# A nanobody against a PIN domain protein

Our target was a PIN domain-containing protein from the TACK group of archaea, possibly one domain of a longer chain: MLEDRYIILDTSFLMALSEKKSISLDDLFRLYPKAKLVTTKSVISEIKGHLDGKRRSQARISLEIVERYNIGIFEDYDGSADEDVLKLSKELGKGAVVVTFDLELKERLLDLGIPVIYLRAGKKLVFEDPLRLSKED

Our starting binder was a nanobody of 114 residues: DVQLQESGGGLVQAGGSLRLSCAASGSSVNDFPMGWWRQAPGKEREFVARIITGIGTDLADSVKGRFTISIDSAENTLALQMNRLKPEDTAVYYCFALDLRRYWGQGTQVTVSS

The site spanned target strands carrying Tyr6, Lys36, Val38 and Gly72 to Phe74, a helix carrying Lys90 to Leu92, and loops around Asp4, Asp76 and Lys94. The nanobody's CDR1 lay over target Tyr6, CDR2 met the end of the helix and the Lys94 loop, and CDR3 ran alongside Gly72 to Tyr77. Numbering here is sequential along each chain and follows no antibody scheme.

Every structure and binding outcome you will meet was computed, and none was measured. In each round, a script made replacements in the best design so far, the incumbent, and the variant was compared with it.

## The CDR3 and CDR2 contacts

We began with isoleucine in place of the binder's Phe96, aspartate in place of Leu100 and glycine in place of Arg101. Predicted affinity was far lower, and the variant had no reliable docked position. Phe96 had only grazed target Glu91, but Leu100 had rested on Gly72 and Phe74, and Arg101 had formed a salt bridge with Asp76. Putting an acid beside an acidic stretch while removing a positive partner could have hurt, though the replacements could not be judged separately.

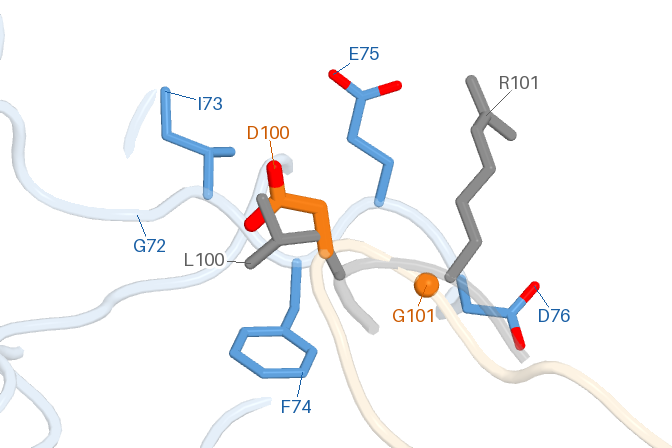
Aspartate in place of binder Leu100 and glycine in place of Arg101, by target Gly72 to Asp76, with old side chains gray, new ones orange and target residues blue. The close-ups each come from a single predicted structure, whose polar contacts are dashed; a bond that most other predictions lack is treated as absent in the text.

Round two put histidine in place of the binder's Arg50, and the result was far inferior by the score. The arginine had lain against target Leu92 and hydrogen-bonded to the backbone of Lys90 and Glu91. With histidine, no dependable complex emerged. The end of a helix typically exposes carbonyl oxygens, which a long, positive hydrogen-bond donor suits, and histidine probably lacked the reach.

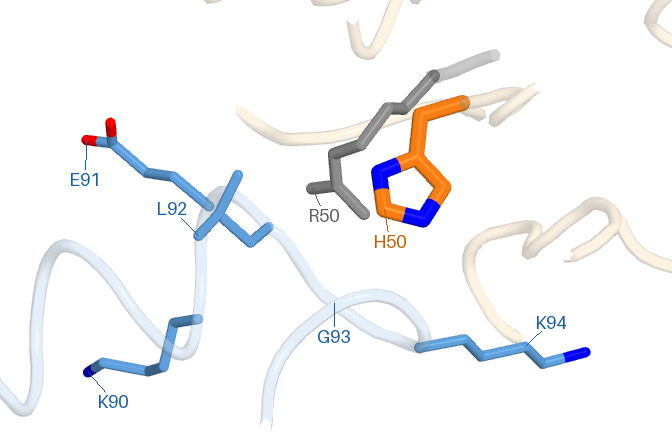
Histidine in place of binder Arg50, near target Lys90 to Lys94.

Next came asparagine in place of the binder's Thr53. Predicted affinity was about the same, so the incumbent stayed. Threonine had only brushed target Asp4 and asparagine made no lasting contact, so little seemed to be at stake.

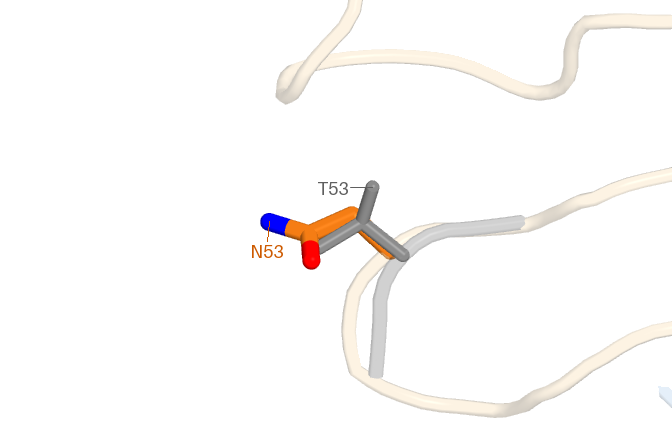
Asparagine in place of binder Thr53, with no target residue near enough to draw.

Round four combined alanine in place of the binder's Arg50, proline in place of Gly54 and isoleucine in place of Leu100. Predicted affinity fell a long way, and the binder could not be placed with confidence. Alanine could not supply arginine's hydrogen bonds, an obvious suspect after round two. But proline might also have strained the loop beside target Glu3 and Asp4, and isoleucine might have fitted Phe74 less well.

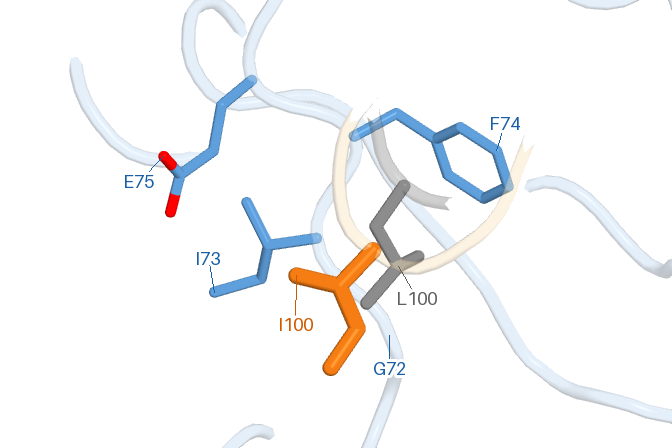
Isoleucine in place of binder Leu100, alongside target Gly72 to Glu75.

In round five, the binder again had alanine in place of Arg50, now with arginine in place of both Ile55 and Leu98. This was far inferior by the score and gave no trustworthy complex. Ile55 had nestled among target Asp4, Tyr6, Lys94 and Gly95, while Leu98 had covered Phe74 and Leu92. Burying charge at these snug spots may have compounded the loss of Arg50.

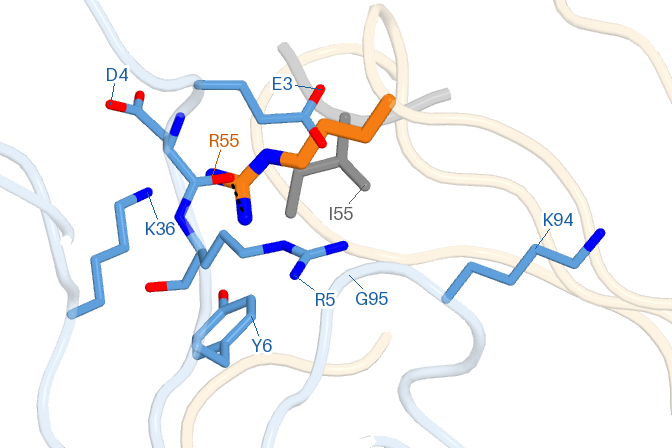
Arginine in place of binder Ile55, among target Glu3 to Tyr6, Lys36, Lys94 and Gly95.

Then we saw asparagine in place of the binder's Arg101, alone. Predicted affinity was lower, and the docking became uncertain. Arginine had stretched across target Glu75 and Asp76, pairing with the latter. A short, neutral amide presumably offered those acids too little.

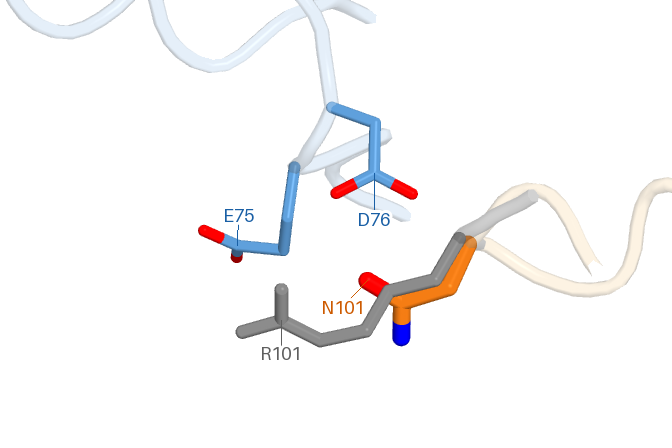
Asparagine in place of binder Arg101, beside target Glu75 and Asp76.

Round seven gave the binder serine in place of Thr53, asparagine in place of Leu98 and lysine in place of Leu100. By the score it was far inferior, again without a settled binding position. Thr53 had been peripheral, whereas both leucines had leaned on target Phe74. Polar groups would suit that ring poorly, although no single replacement was isolated.

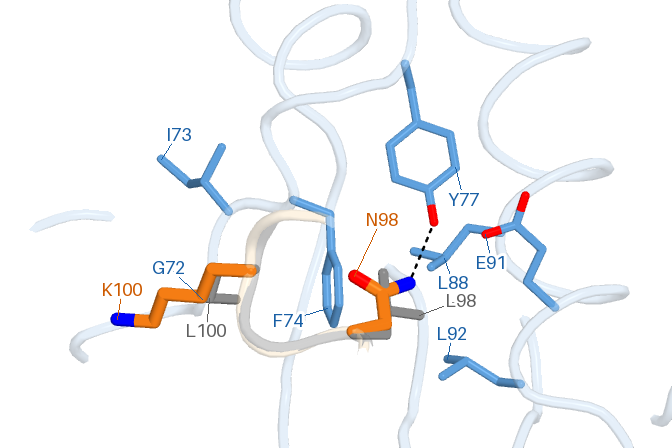
Asparagine in place of binder Leu98 and lysine in place of Leu100, around target Phe74, Tyr77 and Leu92.

## Around target Tyr77 and Glu91

Round eight brought lysine in place of the binder's Gly54, isoleucine in place of Phe96 and leucine in place of Arg102. Predicted affinity was much lower, and no convincing complex formed. Gly54 and Phe96 had hardly met the target, but Arg102 had hydrogen-bonded to Tyr77 and made a salt bridge with Glu91. Leucine's side chain could do neither. Losing Phe96 might also have disturbed the nanobody's own packing.

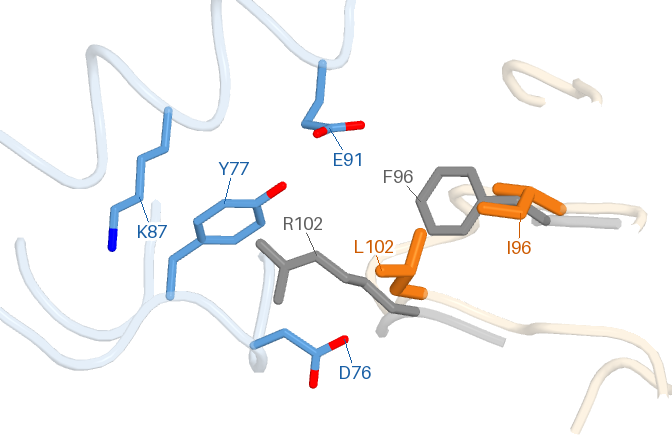
Leucine in place of binder Arg102 and isoleucine in place of Phe96, near target Asp76, Tyr77, Lys87 and Glu91.

What about tryptophan in place of the binder's Arg102? Predicted affinity was higher, and this variant became the incumbent. Tryptophan kept the backbone hydrogen bond to target Asp76 and a hydrogen bond to Tyr77, and it pressed against Asp76 and Glu91. The salt bridge went, but so did a positive charge close to target Lys87. A broad, neutral ring that could still donate a hydrogen bond apparently suited this mixed-charge patch better.

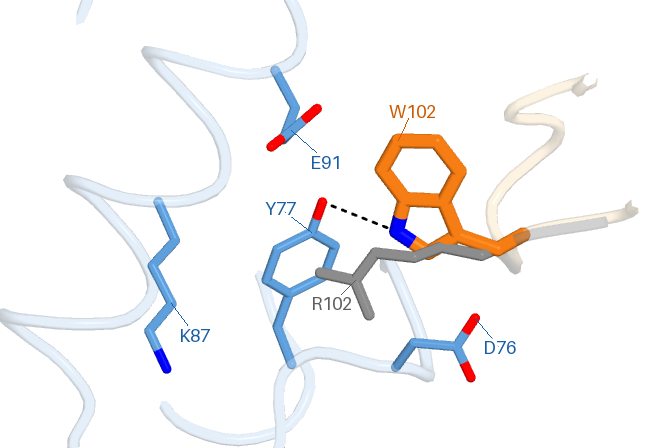
Tryptophan in place of binder Arg102, among target Asp76, Tyr77, Lys87 and Glu91.

## CDR1, CDR2 and the target's Asp4 and Lys94 loops

Round ten added asparagine in place of the binder's Asp31, valine in place of Ile55 and serine in place of Thr57. The variant was superior by the score, and all three were carried forward. Asp31 had merely skimmed target Tyr6 and Lys36, whereas Asn31 bonded to Lys36 through its backbone. Val55 still sat against Lys94 and Gly95, with less contact at Asp4 and Tyr6, and Ser57 preserved the backbone bond to Lys94. The new hydrogen bond may have helped, but the credit belonged to the group.

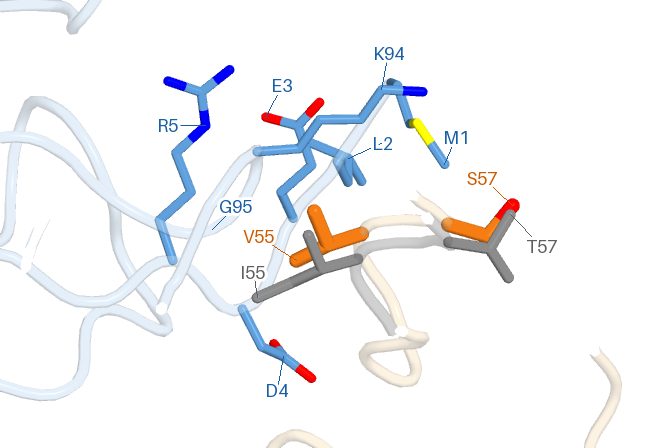
Valine in place of binder Ile55 and serine in place of Thr57, by target Met1 to Arg5, Lys94 and Gly95.

Lysine in place of the binder's Gly54 then returned on its own. Predicted affinity was essentially unchanged, and the incumbent held. Glycine had grazed the target's N-terminal residues, and lysine lay against Asp4 without a salt bridge. This suggested that round eight had suffered from its other replacements.

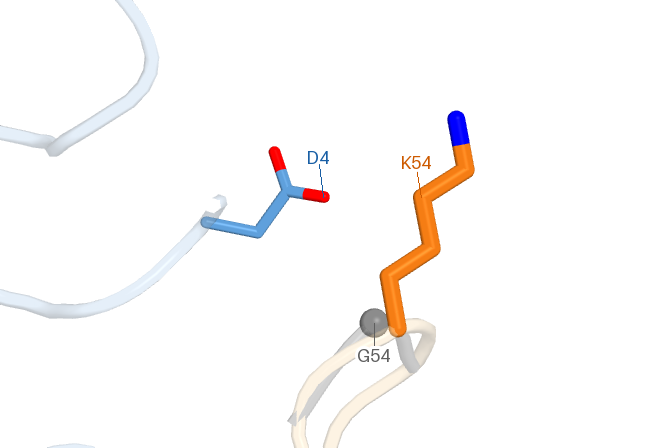
Lysine in place of binder Gly54, next to target Asp4.

Round twelve, with glycine in place of the binder's Thr53, was inferior by the score. Only a faint touch on target Asp4 disappeared, so the contacts did not explain it. Since asparagine had been tolerated here, perhaps glycine left the loop too flexible.

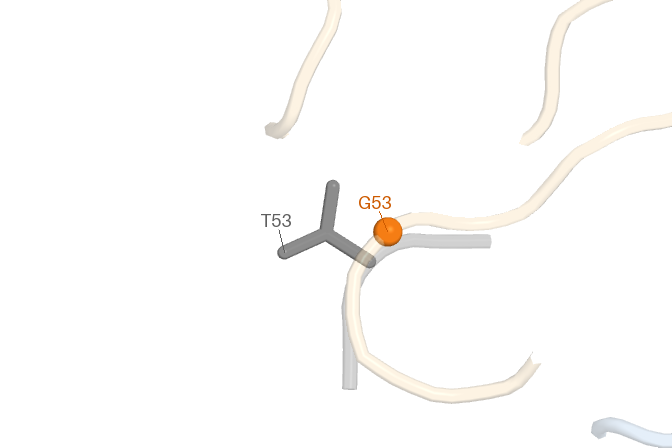
Glycine in place of binder Thr53, with no target residue close enough to show.

Round thirteen put lysine in place of the binder's Arg50. Predicted affinity dropped sharply, and the binder had no assured position. In the incumbent, arginine had bonded to the backbone of target Glu91 and lain against Glu91 and Leu92. Lysine kept the charge, so the site probably needed arginine's flat guanidinium group and its reach, which histidine and alanine also lacked.

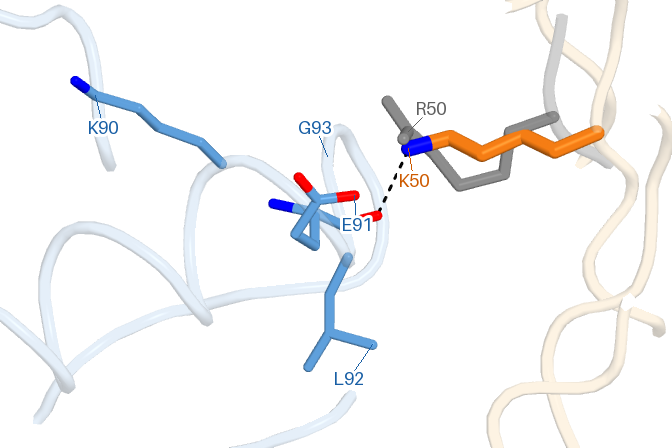
Lysine in place of binder Arg50, near target Lys90 to Gly93.

## Along target Phe74 and the Asp76 loop

With tyrosine in place of the binder's Leu100, round fourteen proved superior by the score and supplied the new incumbent. Tyrosine retained leucine's contacts with target Gly72, Ile73 and Phe74, along with the main-chain hydrogen bond to Glu75, and it extended to Val38. Next door, binder Arg101 gained packing against Glu75 and Asp76. The larger ring seemed to cover this hydrophobic surface more fully.

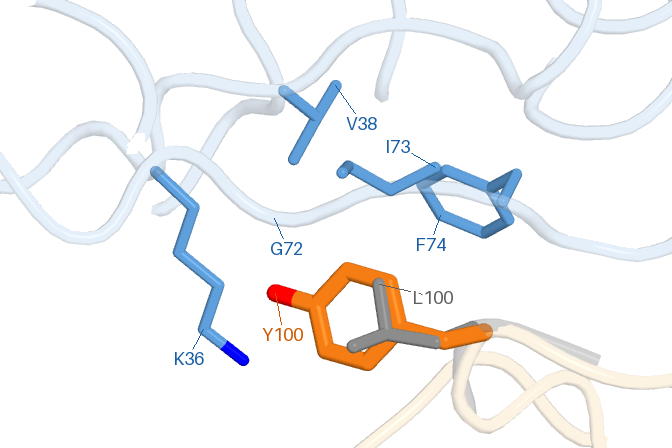
Tyrosine in place of binder Leu100, beside target Lys36, Val38 and Gly72 to Phe74.

Round fifteen had leucine in place of the binder's Phe32, glutamine in place of Gly54 and lysine in place of Arg101. Predicted affinity came out lower. Position 32 still only skimmed target Tyr6, Gln54 met Asp4, and binder Pro33 and Arg50 picked up contacts with Leu92. Lys101, however, touched only Glu75 and lost the salt bridge to Asp76. That loss was a plausible cause, in line with round six, though not an isolated one.

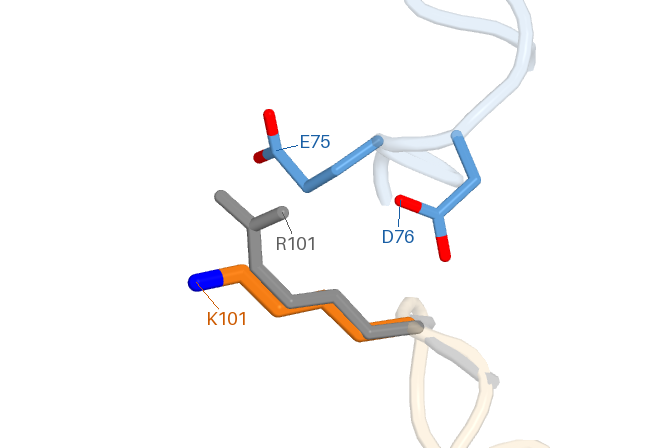
Lysine in place of binder Arg101, by target Glu75 and Asp76.

Next was isoleucine in place of the binder's Leu98, which was far inferior by the score. Both isomers touched target Phe74, and the only contact lost was between binder Arg50 and target Glu91. That hardly explained so large a drop. Branching nearer the backbone may have unsettled a close fit.

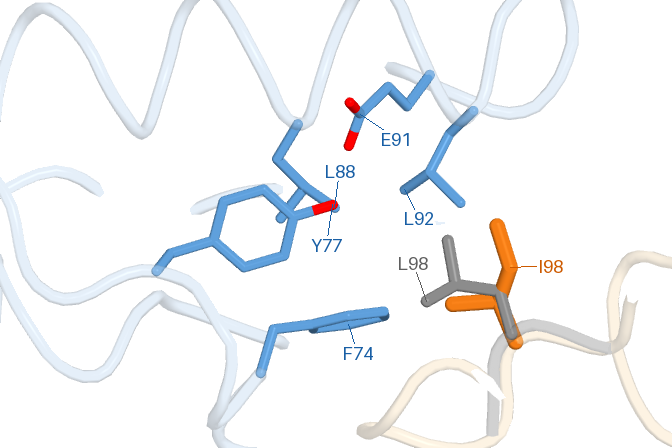
Isoleucine in place of binder Leu98, among target Phe74, Tyr77, Leu88, Glu91 and Leu92.

Round seventeen restored three original binder residues: threonine in place of Ser57, leucine in place of Tyr100 and arginine in place of Trp102. Predicted affinity was far lower. Thr57 kept the bond to target Lys94, but Leu100 gave up Val38 and Ile73. Arg102 regained its salt bridge with Glu91 while losing tryptophan's packing on Asp76 and Glu91. The result agreed with the separate gains from each aromatic residue.

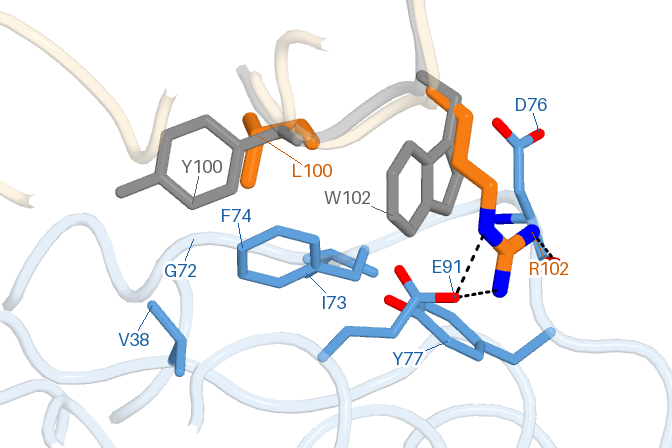
Leucine in place of binder Tyr100 and arginine in place of Trp102, near target Val38, Phe74, Tyr77 and Glu91.

Round eighteen gave the binder threonine in place of both Ser57 and Asp58, and serine in place of Arg101. It was far inferior by the score, with no credible docked arrangement. Ser57 and Asp58 had both hydrogen-bonded to target Lys94, and Arg101 had paired with Asp76. Threonine had managed the first of those bonds before, so suspicion fell more on the other two replacements.

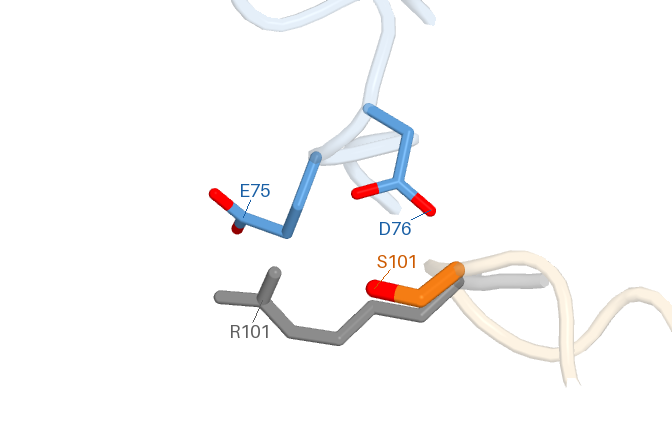
Serine in place of binder Arg101, by target Glu75 and Asp76, with the variant laid onto the earlier design's pose.

## The whole interface

The best design overall was the one from round fourteen: DVQLQESGGGLVQAGGSLRLSCAASGSSVNNFPMGWWRQAPGKEREFVARIITGVGSDLADSVKGRFTISIDSAENTLALQMNRLKPEDTAVYYCFALDYRWYWGQGTQVTVSS

It carried Asn31, Val55, Ser57, Tyr100 and Trp102. Its predicted affinity was far higher than that of the start, and its interface was modelled with confidence.

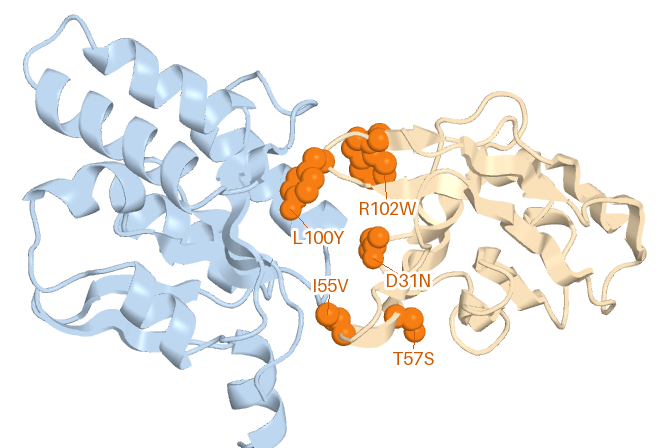
The whole final complex, target in pale blue and binder in pale orange, with side chains that differ from the start as orange spheres.

So what did this target want? In the binder's CDR3, the predictions favored leucine at 98 against target Phe74, tyrosine at 100 reaching Val38, arginine at 101 pairing with Asp76, and tryptophan at 102 by Asp76, Tyr77 and Glu91. In CDR2 they favored arginine at 50 for the end of the helix. Binder Asn31, Val55 and Ser57 were favored as a set, while Pro33 on target Tyr6 and Asp58 on Lys94 remained from the start. Positions 53 and 54 tolerated asparagine and lysine respectively, without gain.

The predictions argued against glycine at 53, against giving up either Arg50 or Arg101 and, less directly, against charged or small polar side chains over target Phe74. They also cautioned against trusting similar residues: lysine at 50 and isoleucine at 98 each sharply lowered predicted affinity.